# Side-chain swaps in a minibinder against a DUF4351 protein

The binder covers a helical surface of a DUF4351 domain-containing protein from Nostocales, where nonpolar side chains lie among charged and polar ones. It is an 87-residue minibinder that meets this surface with two helices and the loop between them.

Target sequence: MEVLAGLRFEKDLVRQFLREDIMKESVIYQDIVQKEALKMINRQIKKRFGDVNDPLMTKIRNLSADDLEDLGEALFDFYEVADLVTWLNQKVSN

Starting binder: SKEEEEVLDVLKKPVKRLELFARFAKLNIKDPDFDVDKMIEAAEALIESAKKAYRLGFEDNPELKEIIKRGKELRKAFEEIKKEREQ

Structure prediction before any mutation:
């Protein structure tokens, strides 16, 4: 009885550590991937529209990871810089 | 289960983001500022985190199997981009 309880307790501790590792690792990957996303989005914007003003770049830099992913997908459909401005105003507007 | 759904949701986000970057990387294959090594490392870390979910007992979940499959495909895609850049 006590041996089985000790084995269950140790198993529960191992599961807790694995779950915590998965969650912690996800935060680390997302940071790495978000920094690379900013570089790629900036290059695509510069390639397609030229230099954009600093306020627009600041808005992009301050996007959440989820919104940055959405921008990356939407960017393939943009034709002109006004499309970018419109998209950003919808995301960051009050 | 609720724990299982939470773990899978956490693992799915990196998959979608890495897929997006593979599209950008293919458009910018010769760009020296695109760090393909970081993307390979991210794909490897995703695979290792997903393997930890097997030890939690989720190995029969088809979504987890798909996450691991996609992680390996993404790692290979970034490795191929790296090889093409060096040629």
């Amino acid at each position: 009885m006590e041996v089985l309880a000790g084995l269950r307790f140790e198993k529960d501790l191992v599961r807790q550590f694995l779950r915590e590792d998965i969650m912690k690792e996800s935060v680390i990957y997302q940071d790495i991937v978000q920094k690379e996303a900013l570089k790629m989005i900036n290059r695509q914007i510069k390639k397609r529209f030229g230099d954009v003003n600093d306020p627009l770049m600041t808005k992009i830099r301050n996007l959440s990871a989820d919104d940055l992913e959405d921008l990356g997908e939407a960017l393939f459909d943009f034709y002109e810089v006004a499309d970018l401005v419109t998209w950003l105003n919808q995301k960051v507007s009050n | 289960s609720k724990e299982e759904e939470e773990v899978l949701d956490v693992l799915k986000k990196p998959v979608k983001r890495l897929e997006l970057f593979a599209r950008f990387a293919k458009l910018n294959i010769k760009d020296p500022d695109f760090d393909v090594d970081k993307m390979i490392e991210a794909a490897e870390a995703l695979i290792e985190s997903a393997k930890k979910a097997y030890r939690l007992g989720f190995e029969d979940n088809p979504e987890l199997k798909e996450i691991i499959k996609r992680g390996k495909e993404l790692r290979k895609a970034f490795e191929e981009i790296k090889k093409e850049r060096e040629q």

Every structure and effect described here comes from computer prediction rather than measurement. Each variant is built on the best design so far and compared with it, and swaps always refer to binder residues.

## L20F, N28Y and D35E

On the binder's first helix, L20 rests against target E69, G72 and E73. In the loop, N28 hydrogen-bonds to target Q44, and D35 sits near the like-charged target E36. Swapping all three leaves predicted binding about the same, and none is kept.

F20 still meets target E69 and G72, Y28 adds target M40, and E35 forms a salt bridge with target K39 while staying near E36. Losses elsewhere may offset these gains.

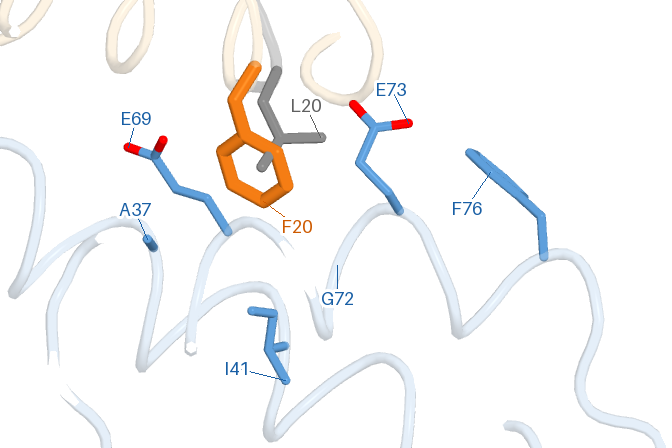
L20F among target E69, G72 and E73, with the old side chain gray, the new one orange and target residues blue. Here and below, any dashes link polar atoms that lie close in one sampled model; a bond that most other predictions lack is treated as absent in the text.

## V10N, P14I and R17M

Along the first helix, V10 touches target M23 and P14 touches target Y29. R17 contacts target Q30, V33 and A65 and forms salt bridges with D66 and E69. This variant is predicted to bind much better and becomes the best design so far.

N10 hydrogen-bonds to target S26, I14 spreads across target Y29, Q30 and V33, and M17 settles among target V33, Q34, A37 and A65. Nonpolar packing around V33 plausibly outweighs the lost salt bridges, though no swap can be credited alone.

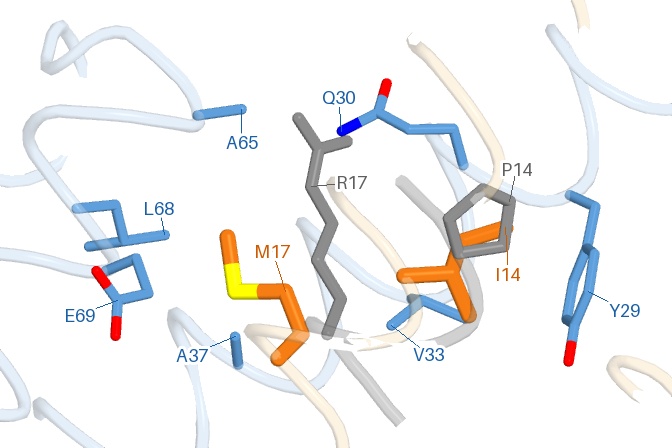
R17M and P14I beside target Y29, Q30, V33, A37 and A65.

## S49N

S49, on the second helix, only grazes target Y29. With asparagine there, the design is predicted to bind worse, so serine stays.

N49 brushes target I22, E25 and S26 without a firm interaction. The larger amide may be shielded from water while gaining little in return.

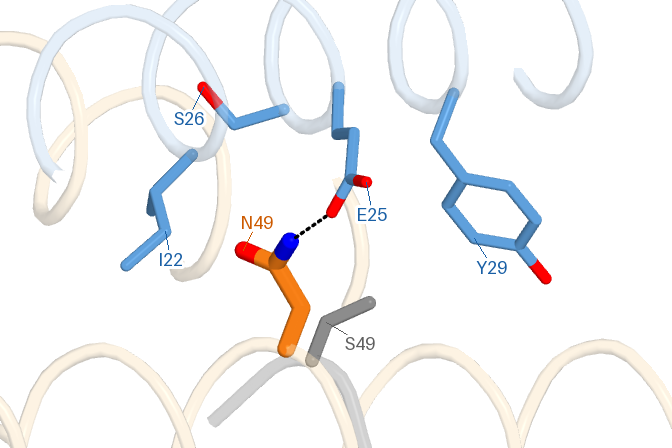
S49N near target I22, E25, S26 and Y29.

## S49P and K52L

Binder S49 lies at the edge of target Y29, while K52 leans on target I22 and pairs with E25. The double swap is predicted to bind much worse and is dropped.

P49 makes only faint contact, and L52 keeps target I22 but loses the salt bridge. That loss could be responsible, as could proline, which lacks the backbone hydrogen that helps hold a helix together.

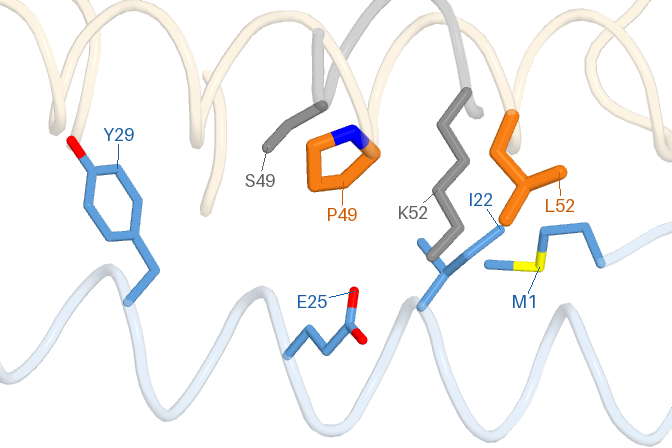
K52L and S49P with target I22, E25 and Y29.

## M17E and L46H

Binder M17 sits among target V33, Q34, A37 and A65, and L46 meets target Y29 through packing and a backbone hydrogen bond. Predicted binding is much worse, and both swaps are discarded.

E17 retains only target V33 and Q34, while H46 has no lasting contact. A charge in a largely nonpolar site is probably costly, but the lost hold on target Y29 may matter too.

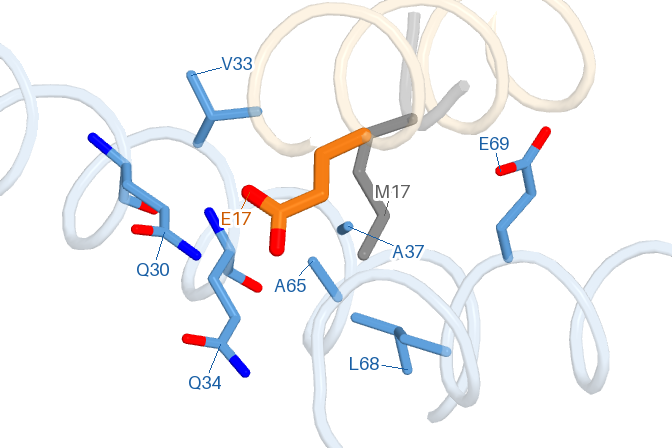
M17E amid target V33, Q34, A37 and A65.

## L20M

In the best design so far, L20 lies against target G72, E73 and F76. The methionine variant is predicted to bind worse, and leucine remains.

M20 keeps target G72 but trades E73 and F76 for A37 and I41. Both side chains are nonpolar, so shape and direction seem to make the difference.

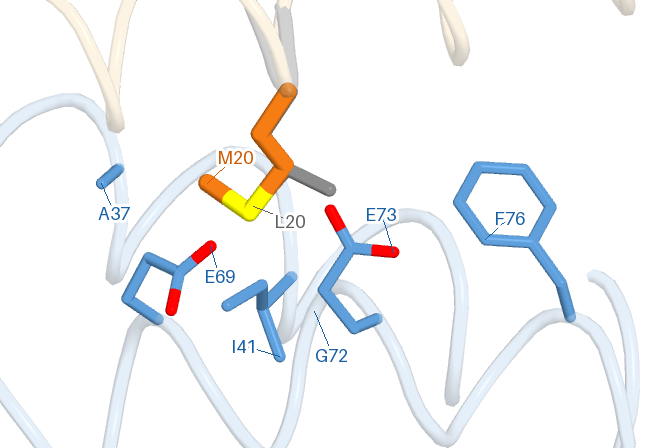
L20M with target A37, I41, G72, E73 and F76.

## E3D and R23E

Binder E3 hydrogen-bonds to target Q16, touches M23 and lies near E20. Farther along the helix, R23 pairs with target E73 and rests on F76. Together the swaps are predicted to bind much worse, so neither survives.

The shorter D3 keeps only target M23, and E23 keeps only target F76. Replacing a salt-bridge partner with a like charge is a likely penalty, though it cannot be separated from the lost hydrogen bond.

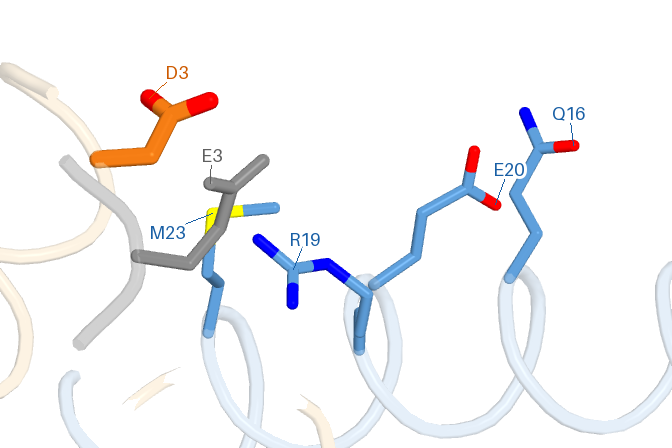
E3D near target Q16, R19, E20 and M23.

## I14N

Binder I14 covers target Y29, Q30 and V33. Asparagine makes the predicted binding worse and is not adopted.

N14 hydrogen-bonds to target S26 and still touches Q30, but leaves Y29 and V33. The new bonds apparently fail to repay the lost nonpolar contact.

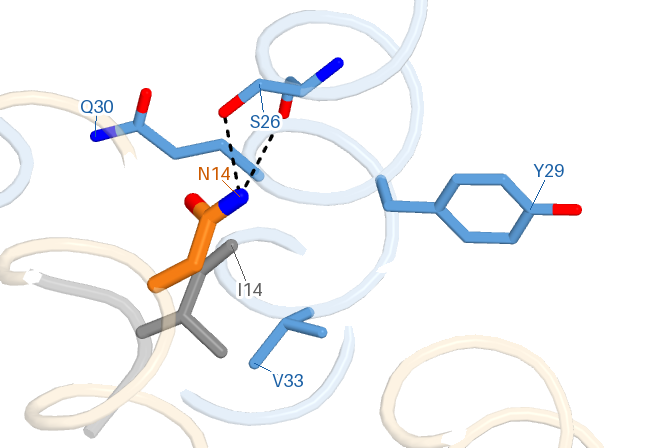
I14N beside target S26, Y29, Q30 and V33.

## L11I and M17Q

Binder L11 has no consistent partner on the target, whereas M17 touches target V33, Q34, A37 and A65. This pair is predicted to bind worse and is set aside.

I11 just reaches target I22, and Q17 holds only target V33. Glutamine is close to methionine in length, so its polar tip may be the problem, although L11I could contribute.

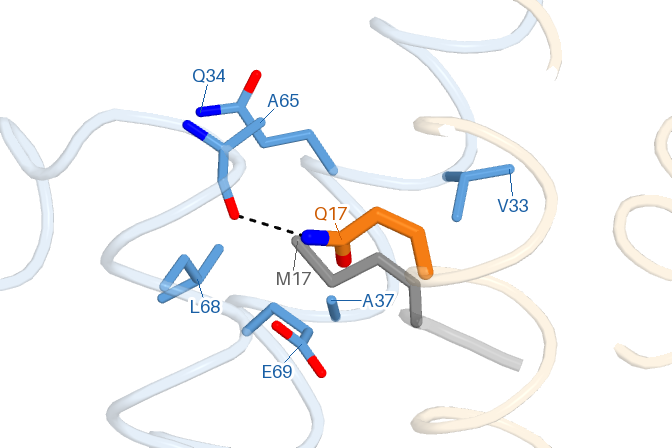
M17Q among target V33, Q34, A37 and A65.

## F21R and K52W

Binder F21 lies across target V33, E36, A37 and M40, and K52 contacts target I22 and E25. The variant is predicted to bind much worse and goes no further.

The binder cannot be placed reliably on the target, so its new contacts are unknown. Burying arginine's charge or losing lysine's salt bridge could each do harm.

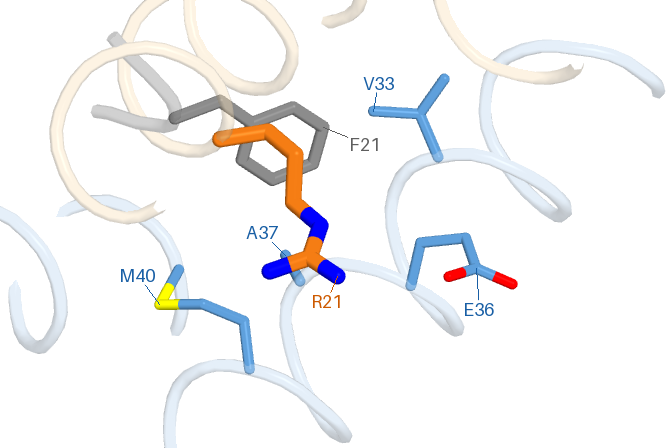
F21R with target V33, E36, A37 and M40.

## E48K

E48, on the second helix, makes no persistent contact with the target. Reversing its charge gives a variant that is predicted to bind better, now the best design so far.

K48 has no steady partner either, so direct contact does not explain the gain. Nearby, binder K52 acquires a salt bridge with target D21. A more positive helix may suit the acidic patch at target D21 and E25.

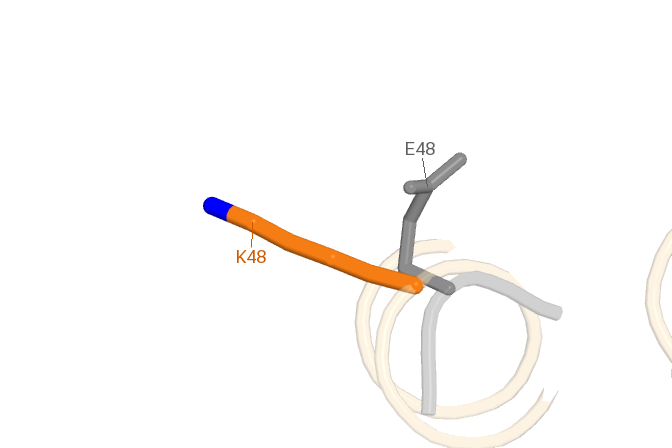
E48K, with no target residue near enough to be drawn.

## I14M, N28E and D31E

Binder I14 touches target Y29, Q30 and V33. In the loop, N28 hydrogen-bonds to target Q44 and K47, and D31 pairs with that same lysine. Predicted binding falls sharply, and all three swaps are dropped.

M14 keeps the same partners, and E28 takes over the salt bridge to target K47, which E31 scarcely reaches. These similar contacts do not account for so large a loss.

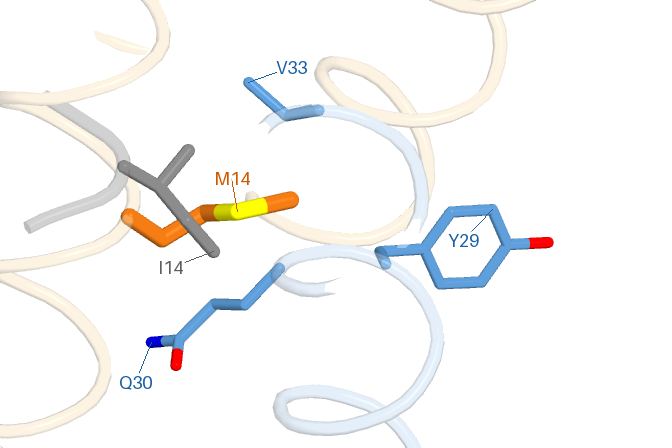
I14M against target Y29, Q30 and V33.

## R23F and G57W

Binder R23 pairs with target E73 and touches F76, while G57, in a loop after the second helix, makes a backbone hydrogen bond to target R19. With both aromatic swaps, the design is predicted to bind much worse, and neither is kept.

F23 touches target E73 and F76 without the salt bridge, and W57 only skims target R19 and I22. The added bulk seems a poor substitute for the polar links.

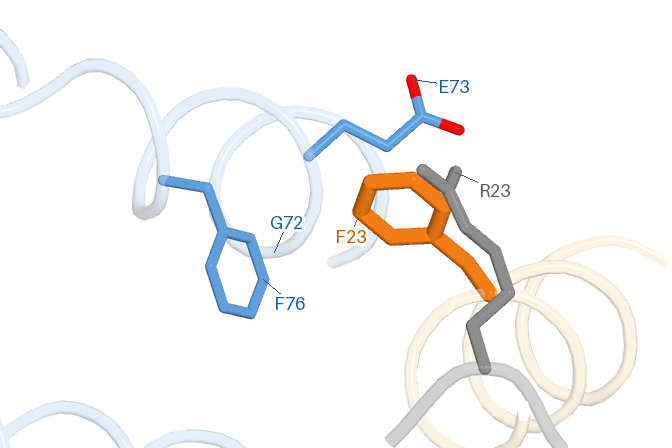
R23F beside target G72, E73 and F76.

## S49N alongside K48

Binder S49 still only brushes target Y29, now with K48 next to it. The asparagine variant is again predicted to bind worse, so serine stays.

This time N49 touches target I22 and hydrogen-bonds to its backbone, but binder E3 and N10 lose contacts. The larger residue may shift how the binder sits.

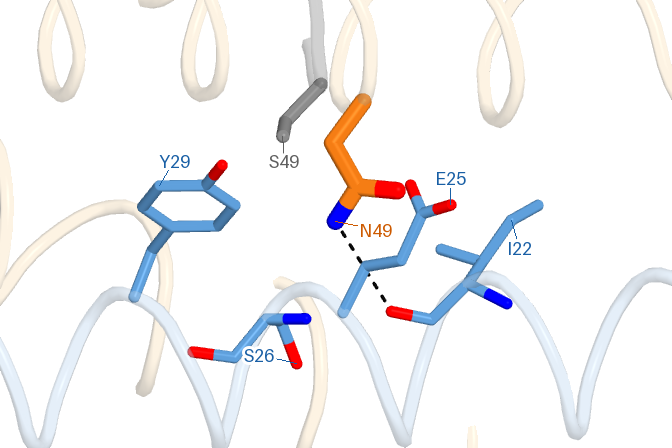
S49N with target I22, E25, S26 and Y29.

## F21I and A45V

Binder F21 covers target V33, E36, A37 and M40, and A45, on the second helix, touches target Y29. The pair is predicted to bind better and is carried forward in the best design so far.

I21 keeps the ring's partners, V45 adds target E25, and binder E4 gains a salt bridge with target R19. The branched side chains may fit more snugly, but their separate contributions are unknown.

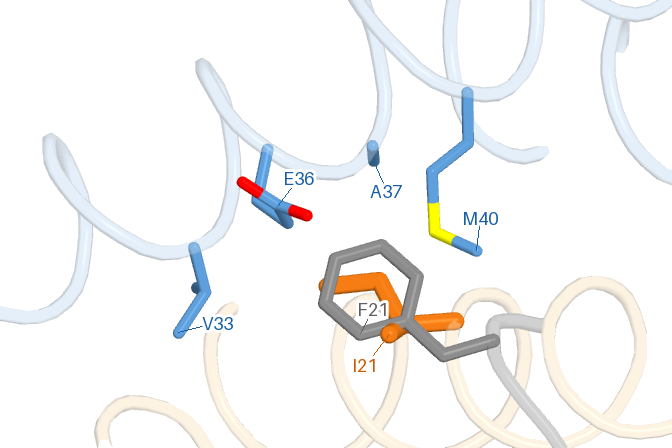
F21I against target V33, E36, A37 and M40.

## L20Y

Binder L20 now touches only target G72. Tyrosine here is predicted to bind much worse, and leucine is retained.

Y20 extends to target A37 and I41, as methionine did, and binder F24 loses target I41 and L75. Reaching that way may disturb the neighboring packing. Phenylalanine, tolerated earlier alongside other swaps, did not make those contacts.

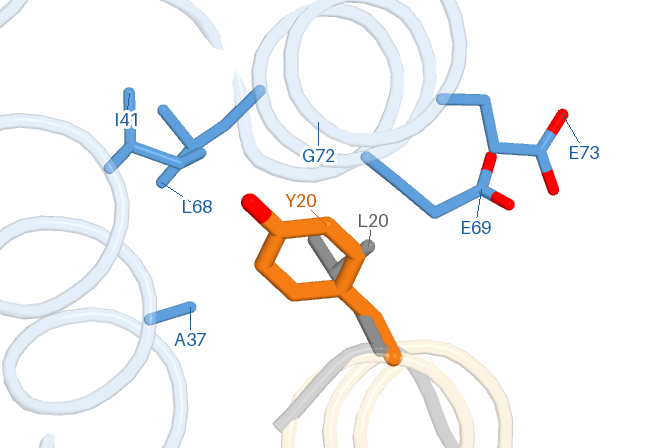
L20Y near target A37, I41 and G72.

## F58L

In the loop after the second helix, F58 rests against target R19. Predicted binding is essentially unchanged with leucine, and the swap is not taken up.

L58 has no stable target contact, which suggests that the ring's contact at this edge contributes little.

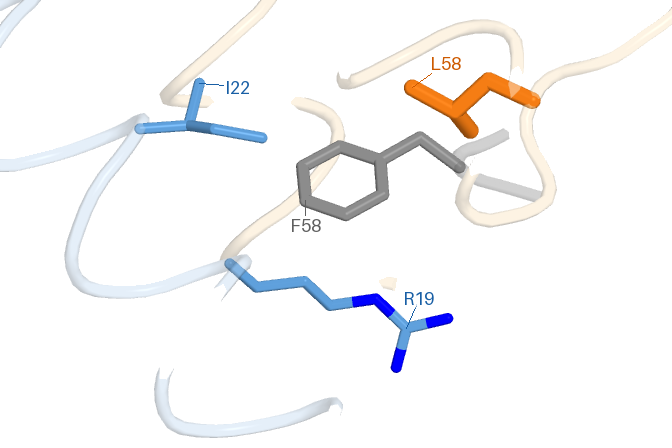
F58L near target R19 and I22.

## What this target wants from a binder

The best design overall carries V10N, P14I, R17M, F21I, A45V and E48K. It is predicted to bind much better than the start, with a confidently modelled interface.

Final binder: SKEEEEVLDNLKKIVKMLELIARFAKLNIKDPDFDVDKMIEAAEVLIKSAKKAYRLGFEDNPELKEIIKRGKELRKAFEEIKKEREQ

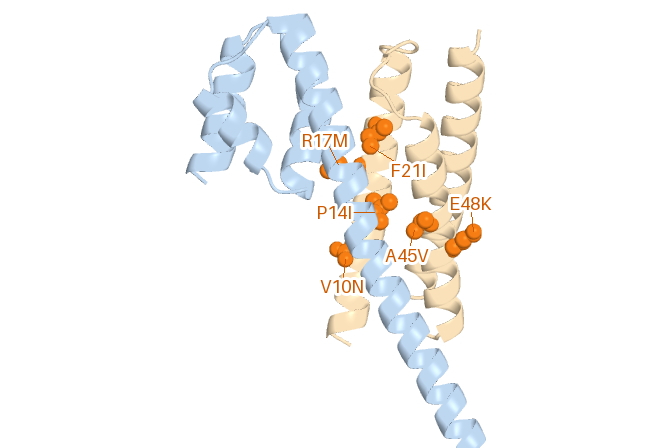
The final complex, with the target pale blue, the binder pale orange and the changed side chains as orange spheres.

The predictions favor a nonpolar face on the first helix. Binder I14, M17 and I21 surround target V33, L20 sits over target G72, and the unchanged F24 reaches target M40, I41, L75 and F76. From the second helix, V45 helps cover target Y29.

Around this core, they favor polar partners: N10 for target S26, a small S49 by target E25, K52 for target D21, and a positive charge at binder position 48. Binder R23 also appears worth keeping, although, like K52, it was only changed alongside another residue.

The predictions argue against polar side chains at binder positions 14 and 17, methionine or tyrosine at 20, and asparagine at 49. Combined swaps also caution against arginine at 21 and proline at 49. On this surface, an extra hydrogen bond is not expected to help if it costs nonpolar packing.